The target is a helix-turn-helix domain protein from Runella slithyformis: MEDLSIKVRKLREVYGYSQESVAYQMGISQAAYSKKERGKTRFTFTCIETLAKVYELSFMELVSLSTQTLLIRAIEANKFDAAA

The starting binder is a nanobody of 119 residues: QVKLQESGGGLVQPGESLTLSCAVSVRISSIPLMGWYRQAPGKQREMVASIRGDRPLDYLDSVKGRFTVSRDNTKNTVKLQMNSLKPEDTAIYYCNAVDIEDYDADNYWGQGTQVTVSS

Modelled complex:
């Protein structure tokens, strides 16, 4: 069992996205998104579908793979090319 | 407690077909999301196919058009039809069920079934 709120927060931080940016992509307010990251509101299937698209993941991958696995894959995919 | 049991793996020649089945210990109508992963030696586990209710949701790009996932509520199983098998499809295939409640996802995994496509 993994906390989806923590998983999506860590993914957002690794991608360097603001809460406002993710909320915009989801079509909700930043305040509504902040509540989801803090575990105050439910993750509906539609919410998870949209979040998966933000991180270029399938729905299944977002919910079934561990946070560590997803973060490692994000880093290895070189999506966050920092100045070398 | 949800238990998953895969069956249908084996050794086949390139171009042949296999059907994997996953028997579920609870009514699968109570589990909205199920699917199949595979893992080859030395590689990361990858999602192959997923299904929500009786509607396929996603497929791995390399298996699109060859693999079909389905649910049979009457037999309480999820199936993966694998056609036109290739050596790169060789892996242990795992059934997965996900129960999502509020901020948590409860994952259930089978023990896996080996699929080997000779090279």
């Amino acid at each position: 069992m993994e906390d989806l709120s923590i998983k999506v927060r860590k993914l957002r931080e690794v991608y360097g996205y603001s809460q406002e940016s993710v909320a915009y992509q989801m079509g909700i307010s930043q305040a509504a998104y902040s509540k989801k990251e803090r575990g105050k509101t439910r993750f509906t299937f539609t919410c998870i579908e949209t979040l998966a698209k933000v991180y270029e993941l399938s729905f299944m991958e977002l919910v079934s793979l561990s946070t560590q696995t997803l973060l490692i894959r994000a880093i290895e995919a070189n999506k966050f090319d920092a100045a070398a | 407690q949800v238990k998953l049991q895969e069956s249908g793996g084996g050794l086949v020649q390139p171009g042949e077909s296999l059907t994997l089945s996953c028997a579920v210990s609870v009514r699968i109508s109570s589990i909205p999301l199920m699917g199949w992963y595979r893992q080859a030696p030395g590689k990361q586990r990858e999602m192959v196919a997923s299904i929500r209710g009786d509607r396929p949701l996603d497929y791995l790009d390399s298996v699109k058009g060859r693999f079909t996932v389905s649910r049979d509520n009457t037999k309480n199983t999820v199936k993966l039809q694998m056609n036109s098998l290739k050596p790169e499809d060789t892996a242990i295939y795992y059934c997965n069920a996900v129960d999502i409640e509020d901020y948590d996802a409860d994952n259930y995994w089978g023990q896996g079934t080996q699929v080997t496509v000779s090279s």

The site combines the target's N-terminal residues, its loop around T41 and F43, nearby F45, and the stretch from S58 to L65. The nanobody's CDR3 reaches the N-terminus and loop, while framework and CDR residues surround target M60. Numbering is sequential along each chain, not an antibody scheme. Every structure here is modelled, and every verdict on binding comes from computation rather than measurement.

## Step 1: A105->L

In CDR3, A105 touches target L4 and shares a backbone hydrogen bond with target E2. What does a larger hydrophobic side chain do here?

Prediction: Binding is much stronger, and this becomes the current lead. Leucine keeps the bond and L4 contact and also packs against target E2, K7 and V63, probably filling space alanine leaves empty. Binder L57 now meets target F45.

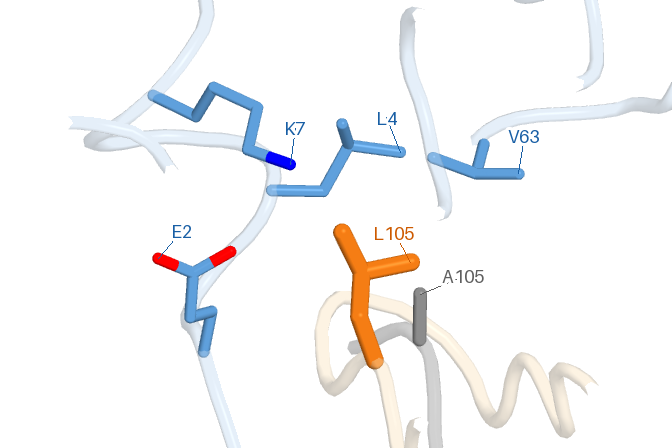
A105->L beside target E2, L4, K7 and V63, with the old side chain gray, the new orange and the target blue. Only one of the repeated predictions is pictured each time, with dashes for its possible hydrogen bonds; the text goes by what most predictions agree on, which may be fewer bonds.

## Step 2: G35->N, L57->D, V98->P

G35 in CDR1 grazes target M60, L57 in CDR2 touches target F45, and V98 in CDR3 contacts target M60, V63 and S64. How do these three mutations fare together?

Prediction: The variant ranks far worse, with no reliable placement on the target. Polar groups beside hydrophobic residues or proline's backbone constraint could each be responsible.

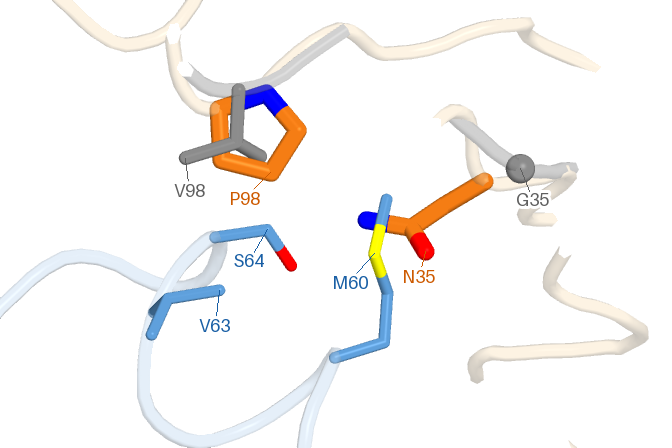
V98->P and G35->N overlaid on the lead's pose, near target M60, V63 and S64.

## Step 3: Y103->L, D106->P

In CDR3, Y103 hydrogen-bonds to the backbones of target L4 and G39 and contacts G39, T41 and F43. Binder D106 touches target M1. What follows from making both nonpolar?

Prediction: Binding is greatly reduced. L103 touches only target R42, and P106 makes no lasting contact. Losing those hydrogen bonds may loosen CDR3, though either mutation could cause that.

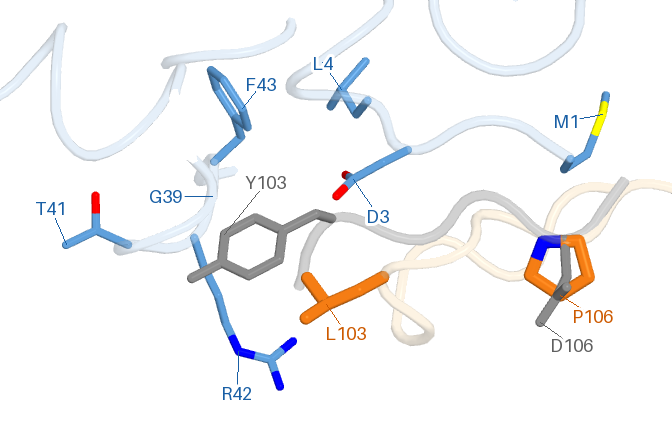
Y103->L and D106->P with target M1, L4 and the G39 to F43 loop.

## Step 4: S50->Y, N107->V

S50 in CDR2 lies against target M60. N107 in CDR3 bonds to the backbone of target V63 and touches S64. What happens with tyrosine and valine?

Prediction: This is a far poorer predicted binder, and its position is uncertain. Tyrosine may crowd M60, and valine's side chain cannot hydrogen-bond, but the effects are not separated.

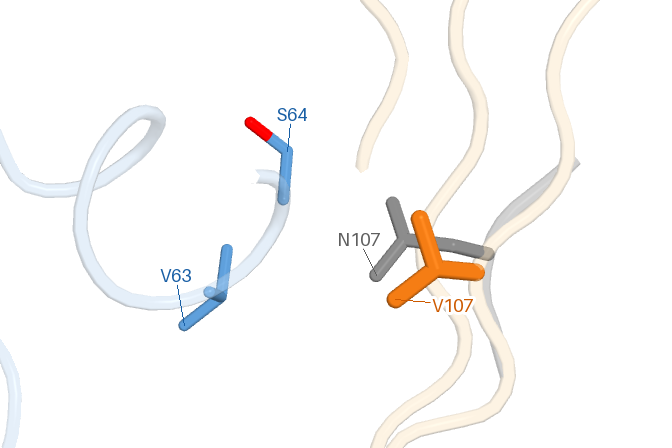
N107->V next to target V63 and S64.

## Step 5: R52->Y

R52 in CDR2 rests against target F45. How does an aromatic ring compare?

Prediction: The mutation improves binding and joins the lead. Y52 still touches F45, which may prefer an uncharged neighbour. Binder L57 gains target F59, and binder N107 shifts its backbone partner from target V63 to S64.

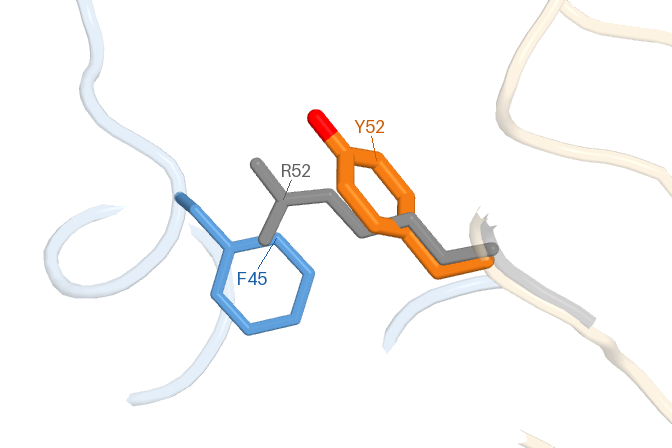
R52->Y beside target F45.

## Step 6: V98->L, I100->V

In CDR3, V98 contacts target M60, V63 and S64, and I100 contacts target I48 and V63. What if one grows while the other shrinks?

Prediction: Binding is much weaker, and the model finds no dependable arrangement. Both residues remain hydrophobic, so shape is the likely issue.

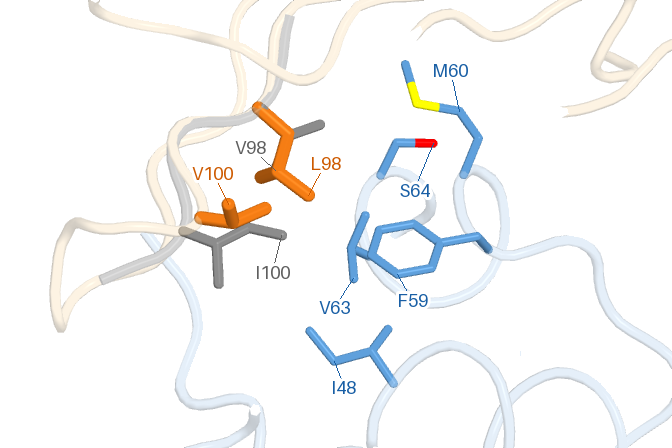
V98->L and I100->V overlaid on the lead's pose, with target I48, F59, M60, V63 and S64.

## Step 7: P32->D, D104->Y

P32 in CDR1 has no stable target contact. D104 in CDR3 touches target M1 and sits near the like-charged target D3. How does this pair rank?

Prediction: It ranks better, and both mutations carry forward. Y104 packs against M1 and D3, while D32 stays free of lasting contacts. Relieving charge repulsion is a plausible reason, although neither mutation is tested alone.

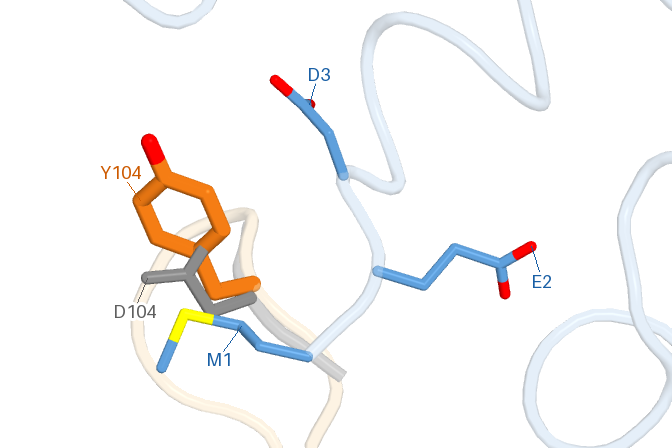
D104->Y beside target M1, E2 and D3.

## Step 8: G35->R

Binder G35 makes only glancing contact with target M60. What does a long, charged side chain do there?

Prediction: Arginine severely impairs binding, leaving no trustworthy model of the complex. As with asparagine in step 2, there may be too little room for a polar side chain.

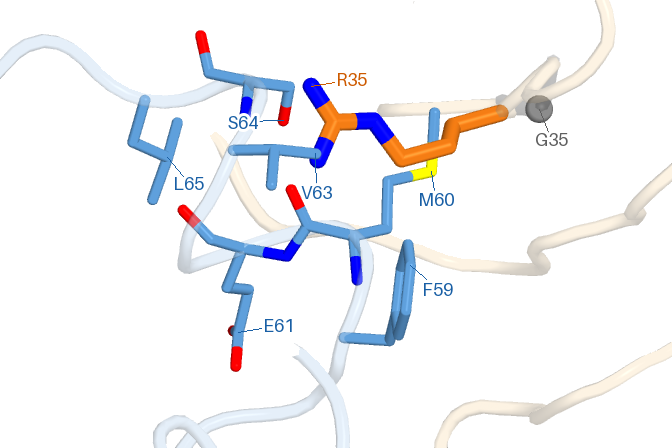
G35->R overlaid on the lead's pose, near target F59, M60, E61 and V63 to L65.

## Step 9: D58->K, I100->L, Y103->L

D58 in CDR2 touches target S58, and binder I100 touches target I48 and F59. Binder Y103 contacts target D3, G39 and F43 and bonds to L4 through the backbone. What do a charge reversal and two leucines bring?

Prediction: The design ranks far worse and cannot be placed with confidence. L103 recurs from step 3, making it a suspect, but all three could contribute.

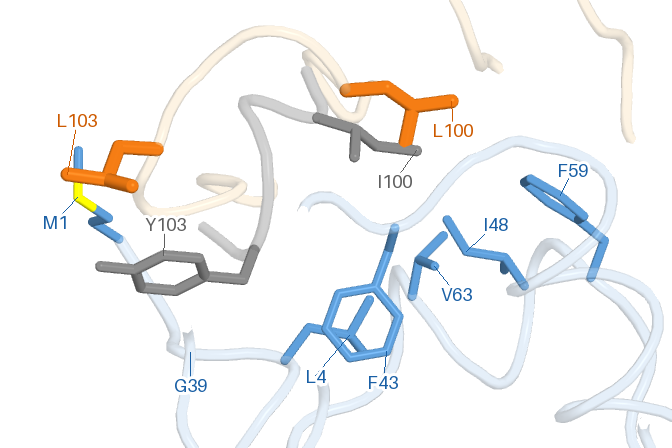
Y103->L and I100->L overlaid on the lead's pose, with target L4, G39, F43, I48, F59 and V63.

## Step 10: R55->W, L105->R

R55 in CDR2 touches target F45. Binder L105 contacts target L4 and V63 and bonds to E2 through the backbone. What comes of moving the positive charge?

Prediction: Binding is far weaker, with no settled binding mode. Arginine probably suits the hydrophobic L4 and V63 poorly, though tryptophan's share is unknown.

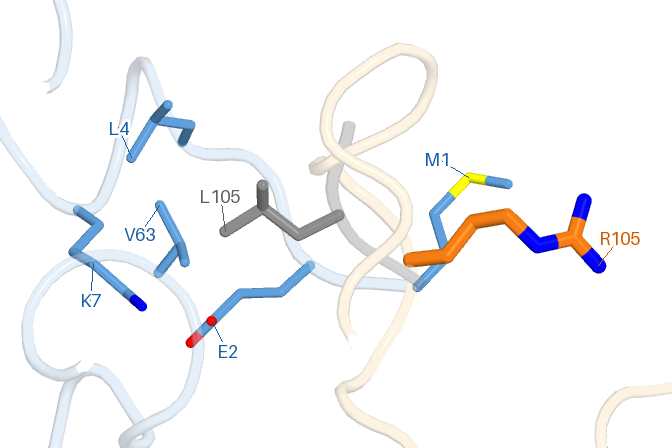
L105->R overlaid on the lead's pose, among target M1, E2, L4, K7 and V63.

## Step 11: Y52->L, Y103->N, Y104->W

Binder Y52 touches target F45 and F59. Binder Y103 contacts target D3, G39 and F43 and bonds to L4, while binder Y104 touches target M1 and D3. What happens when all three tyrosines change?

Prediction: Binding is improved, giving a new lead. L52 keeps F45, and W104 covers target M1, E2 and D3. N103 retains L4 and F43 and adds hydrogen bonds to target S5 and the backbones of T41 and F43, although binder D102 loses its bond to F43. The new network may help, but the gain belongs to the trio.

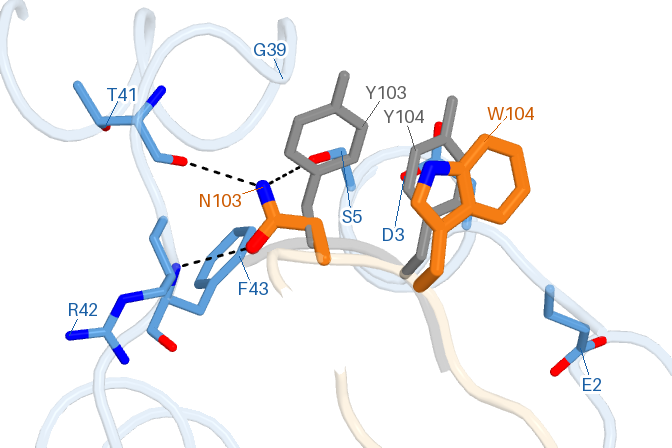
Y103->N and Y104->W with target E2, D3, S5, T41 and F43.

## Step 12: V98->L

Binder V98 sits against target M60, V63 and S64. What does one extra carbon do on its own?

Prediction: The result is a poorer predicted binder. L98 touches only V63, and binder I100 loses that residue. The compact valine seems to fit better, consistent with steps 2 and 6.

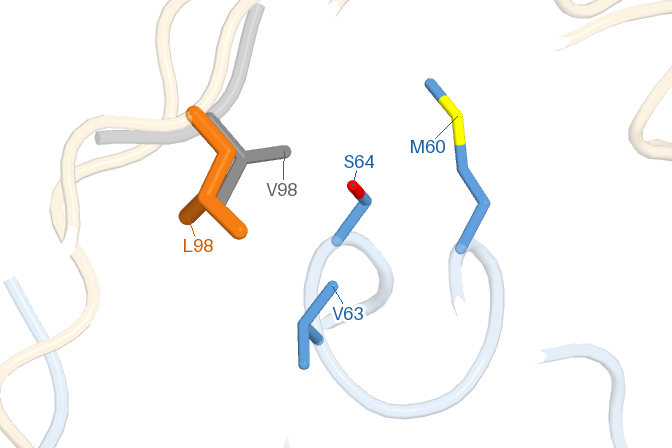
V98->L near target M60, V63 and S64.

## Step 13: I100->S

Binder I100 now contacts target F59 and V63. How does a small polar residue compare?

Prediction: Binding is reduced. Serine holds no steady contact, probably because it is too short and polar for this hydrophobic surface.

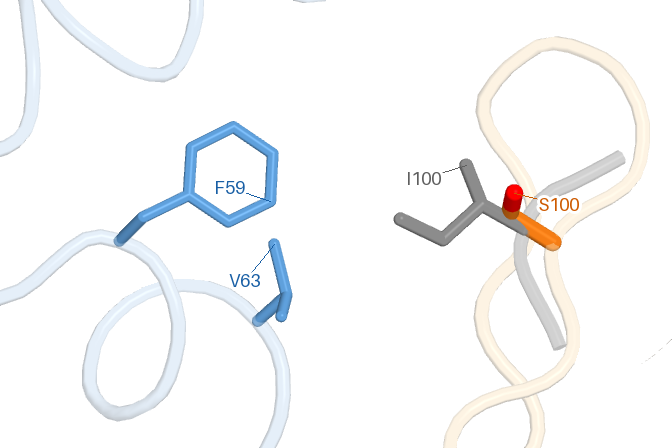
I100->S near target F59 and V63.

## Step 14: S50->P

Binder S50 touches target M60. What does proline change?

Prediction: It ranks far worse. P50 still touches M60, and although binder L57 loses target F59, the contacts hardly explain so large a drop. Proline may disturb the nanobody's strand here.

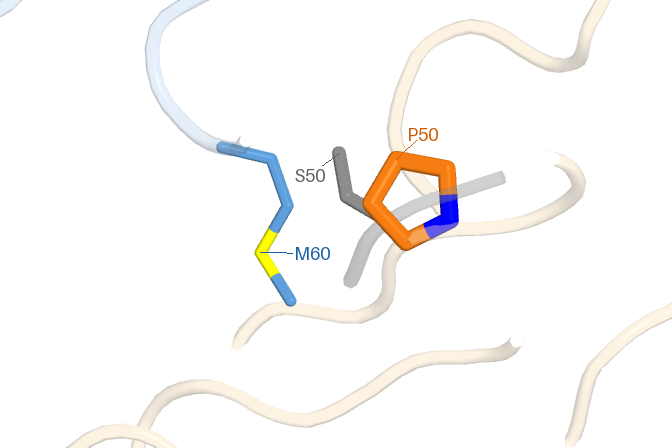
S50->P against target M60.

## Step 15: N103->L

Binder N103 hydrogen-bonds with target L4, S5, T41 and F43. How does a nonpolar residue of similar size fare?

Prediction: Leucine greatly impairs binding. It keeps the L4 backbone bond and touches target G39 and F43, but loses the other hydrogen bonds. This site appears to reward a hydrogen-bonding side chain, which both asparagine and tyrosine offer.

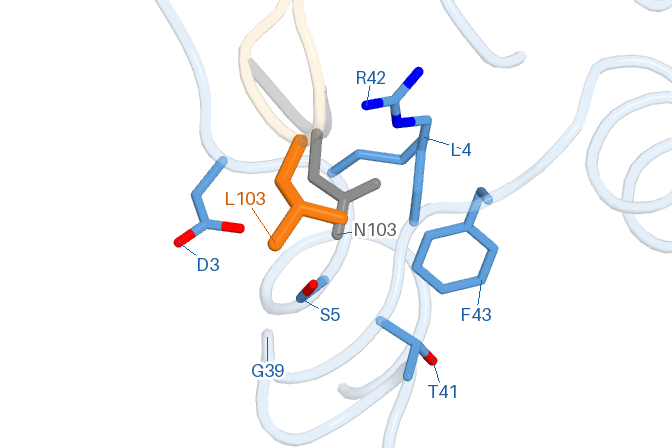
N103->L among target L4, S5, G39, T41 and F43.

## Step 16: L33->V, I100->L

L33 in CDR1 contacts target F59 and M60, and binder I100 contacts target F59 and V63. What do two conservative mutations yield?

Prediction: Binding is weaker. V33 keeps both partners, while L100 trades its own for target F45, and binder V98 loses target M60. Altered packing around position 100 is a possible cause, without clearing V33.

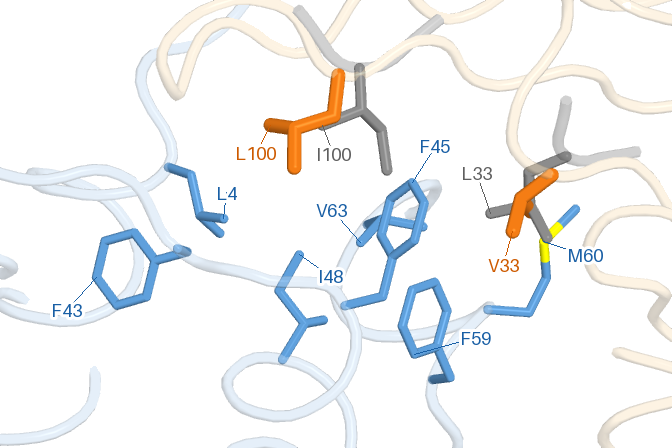
L33->V and I100->L with target F45, F59, M60 and V63.

## Step 17: N103->L, W104->Y

Binder N103 bonds to target L4, S5, T41 and F43, and binder W104 covers target M1, E2 and D3. What happens when leucine is paired with a smaller ring?

Prediction: The pair ranks far worse. L103 again keeps only the L4 bond, and Y104 loses E2. Leucine alone causes a large drop in step 15, so it probably accounts for much of this one.

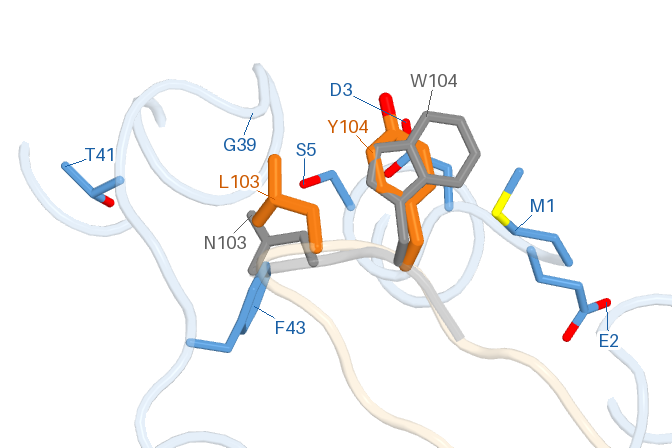
N103->L and W104->Y with target M1, E2, D3, S5, T41 and F43.

## What this target wants

The best design comes from step 11. It carries P32->D, R52->L, Y103->N, D104->W and A105->L, and ranks far better than the start, with a confidently modelled interface: QVKLQESGGGLVQPGESLTLSCAVSVRISSIDLMGWYRQAPGKQREMVASILGDRPLDYLDSVKGRFTVSRDNTKNTVKLQMNSLKPEDTAIYYCNAVDIEDNWLDNYWGQGTQVTVSS

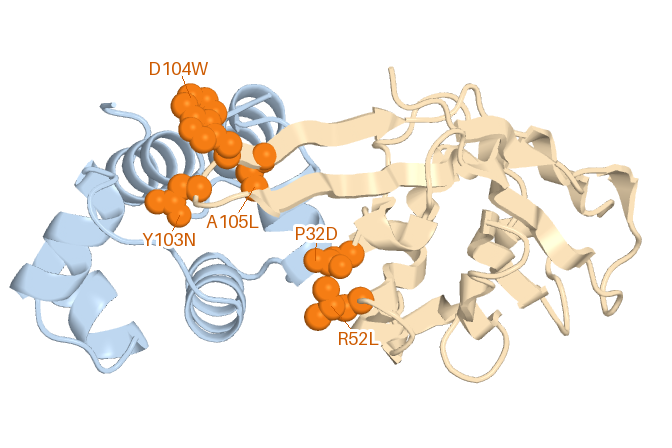
The final complex, with the target pale blue, the binder pale orange and the mutated side chains as orange spheres.

The predictions favor a CDR3 that pairs its backbone with target E2 and L4. Leucine at binder 105, against target L4 and V63, gives the clearest single gain. Binder 103 does best with a hydrogen-bonding side chain, such as asparagine reaching target S5, T41 and F43. The higher-ranking designs also place an aromatic residue at binder 104, over target M1 and D3, and an uncharged one at binder 52, against target F45.

Around target F59, M60 and V63, the predictions favor close hydrophobic packing, keeping binder V98 and I100 and leaving G35 and S50 small. Binder L33, Y37, M47, L57 and N107 also line this patch, though their individual worth is untested.

The predictions argue against arginine at binder 35, proline at 50, leucine at 98 or 103, and serine at 100. Less certainly, they also discourage an acidic residue at binder 104 or arginine at 105.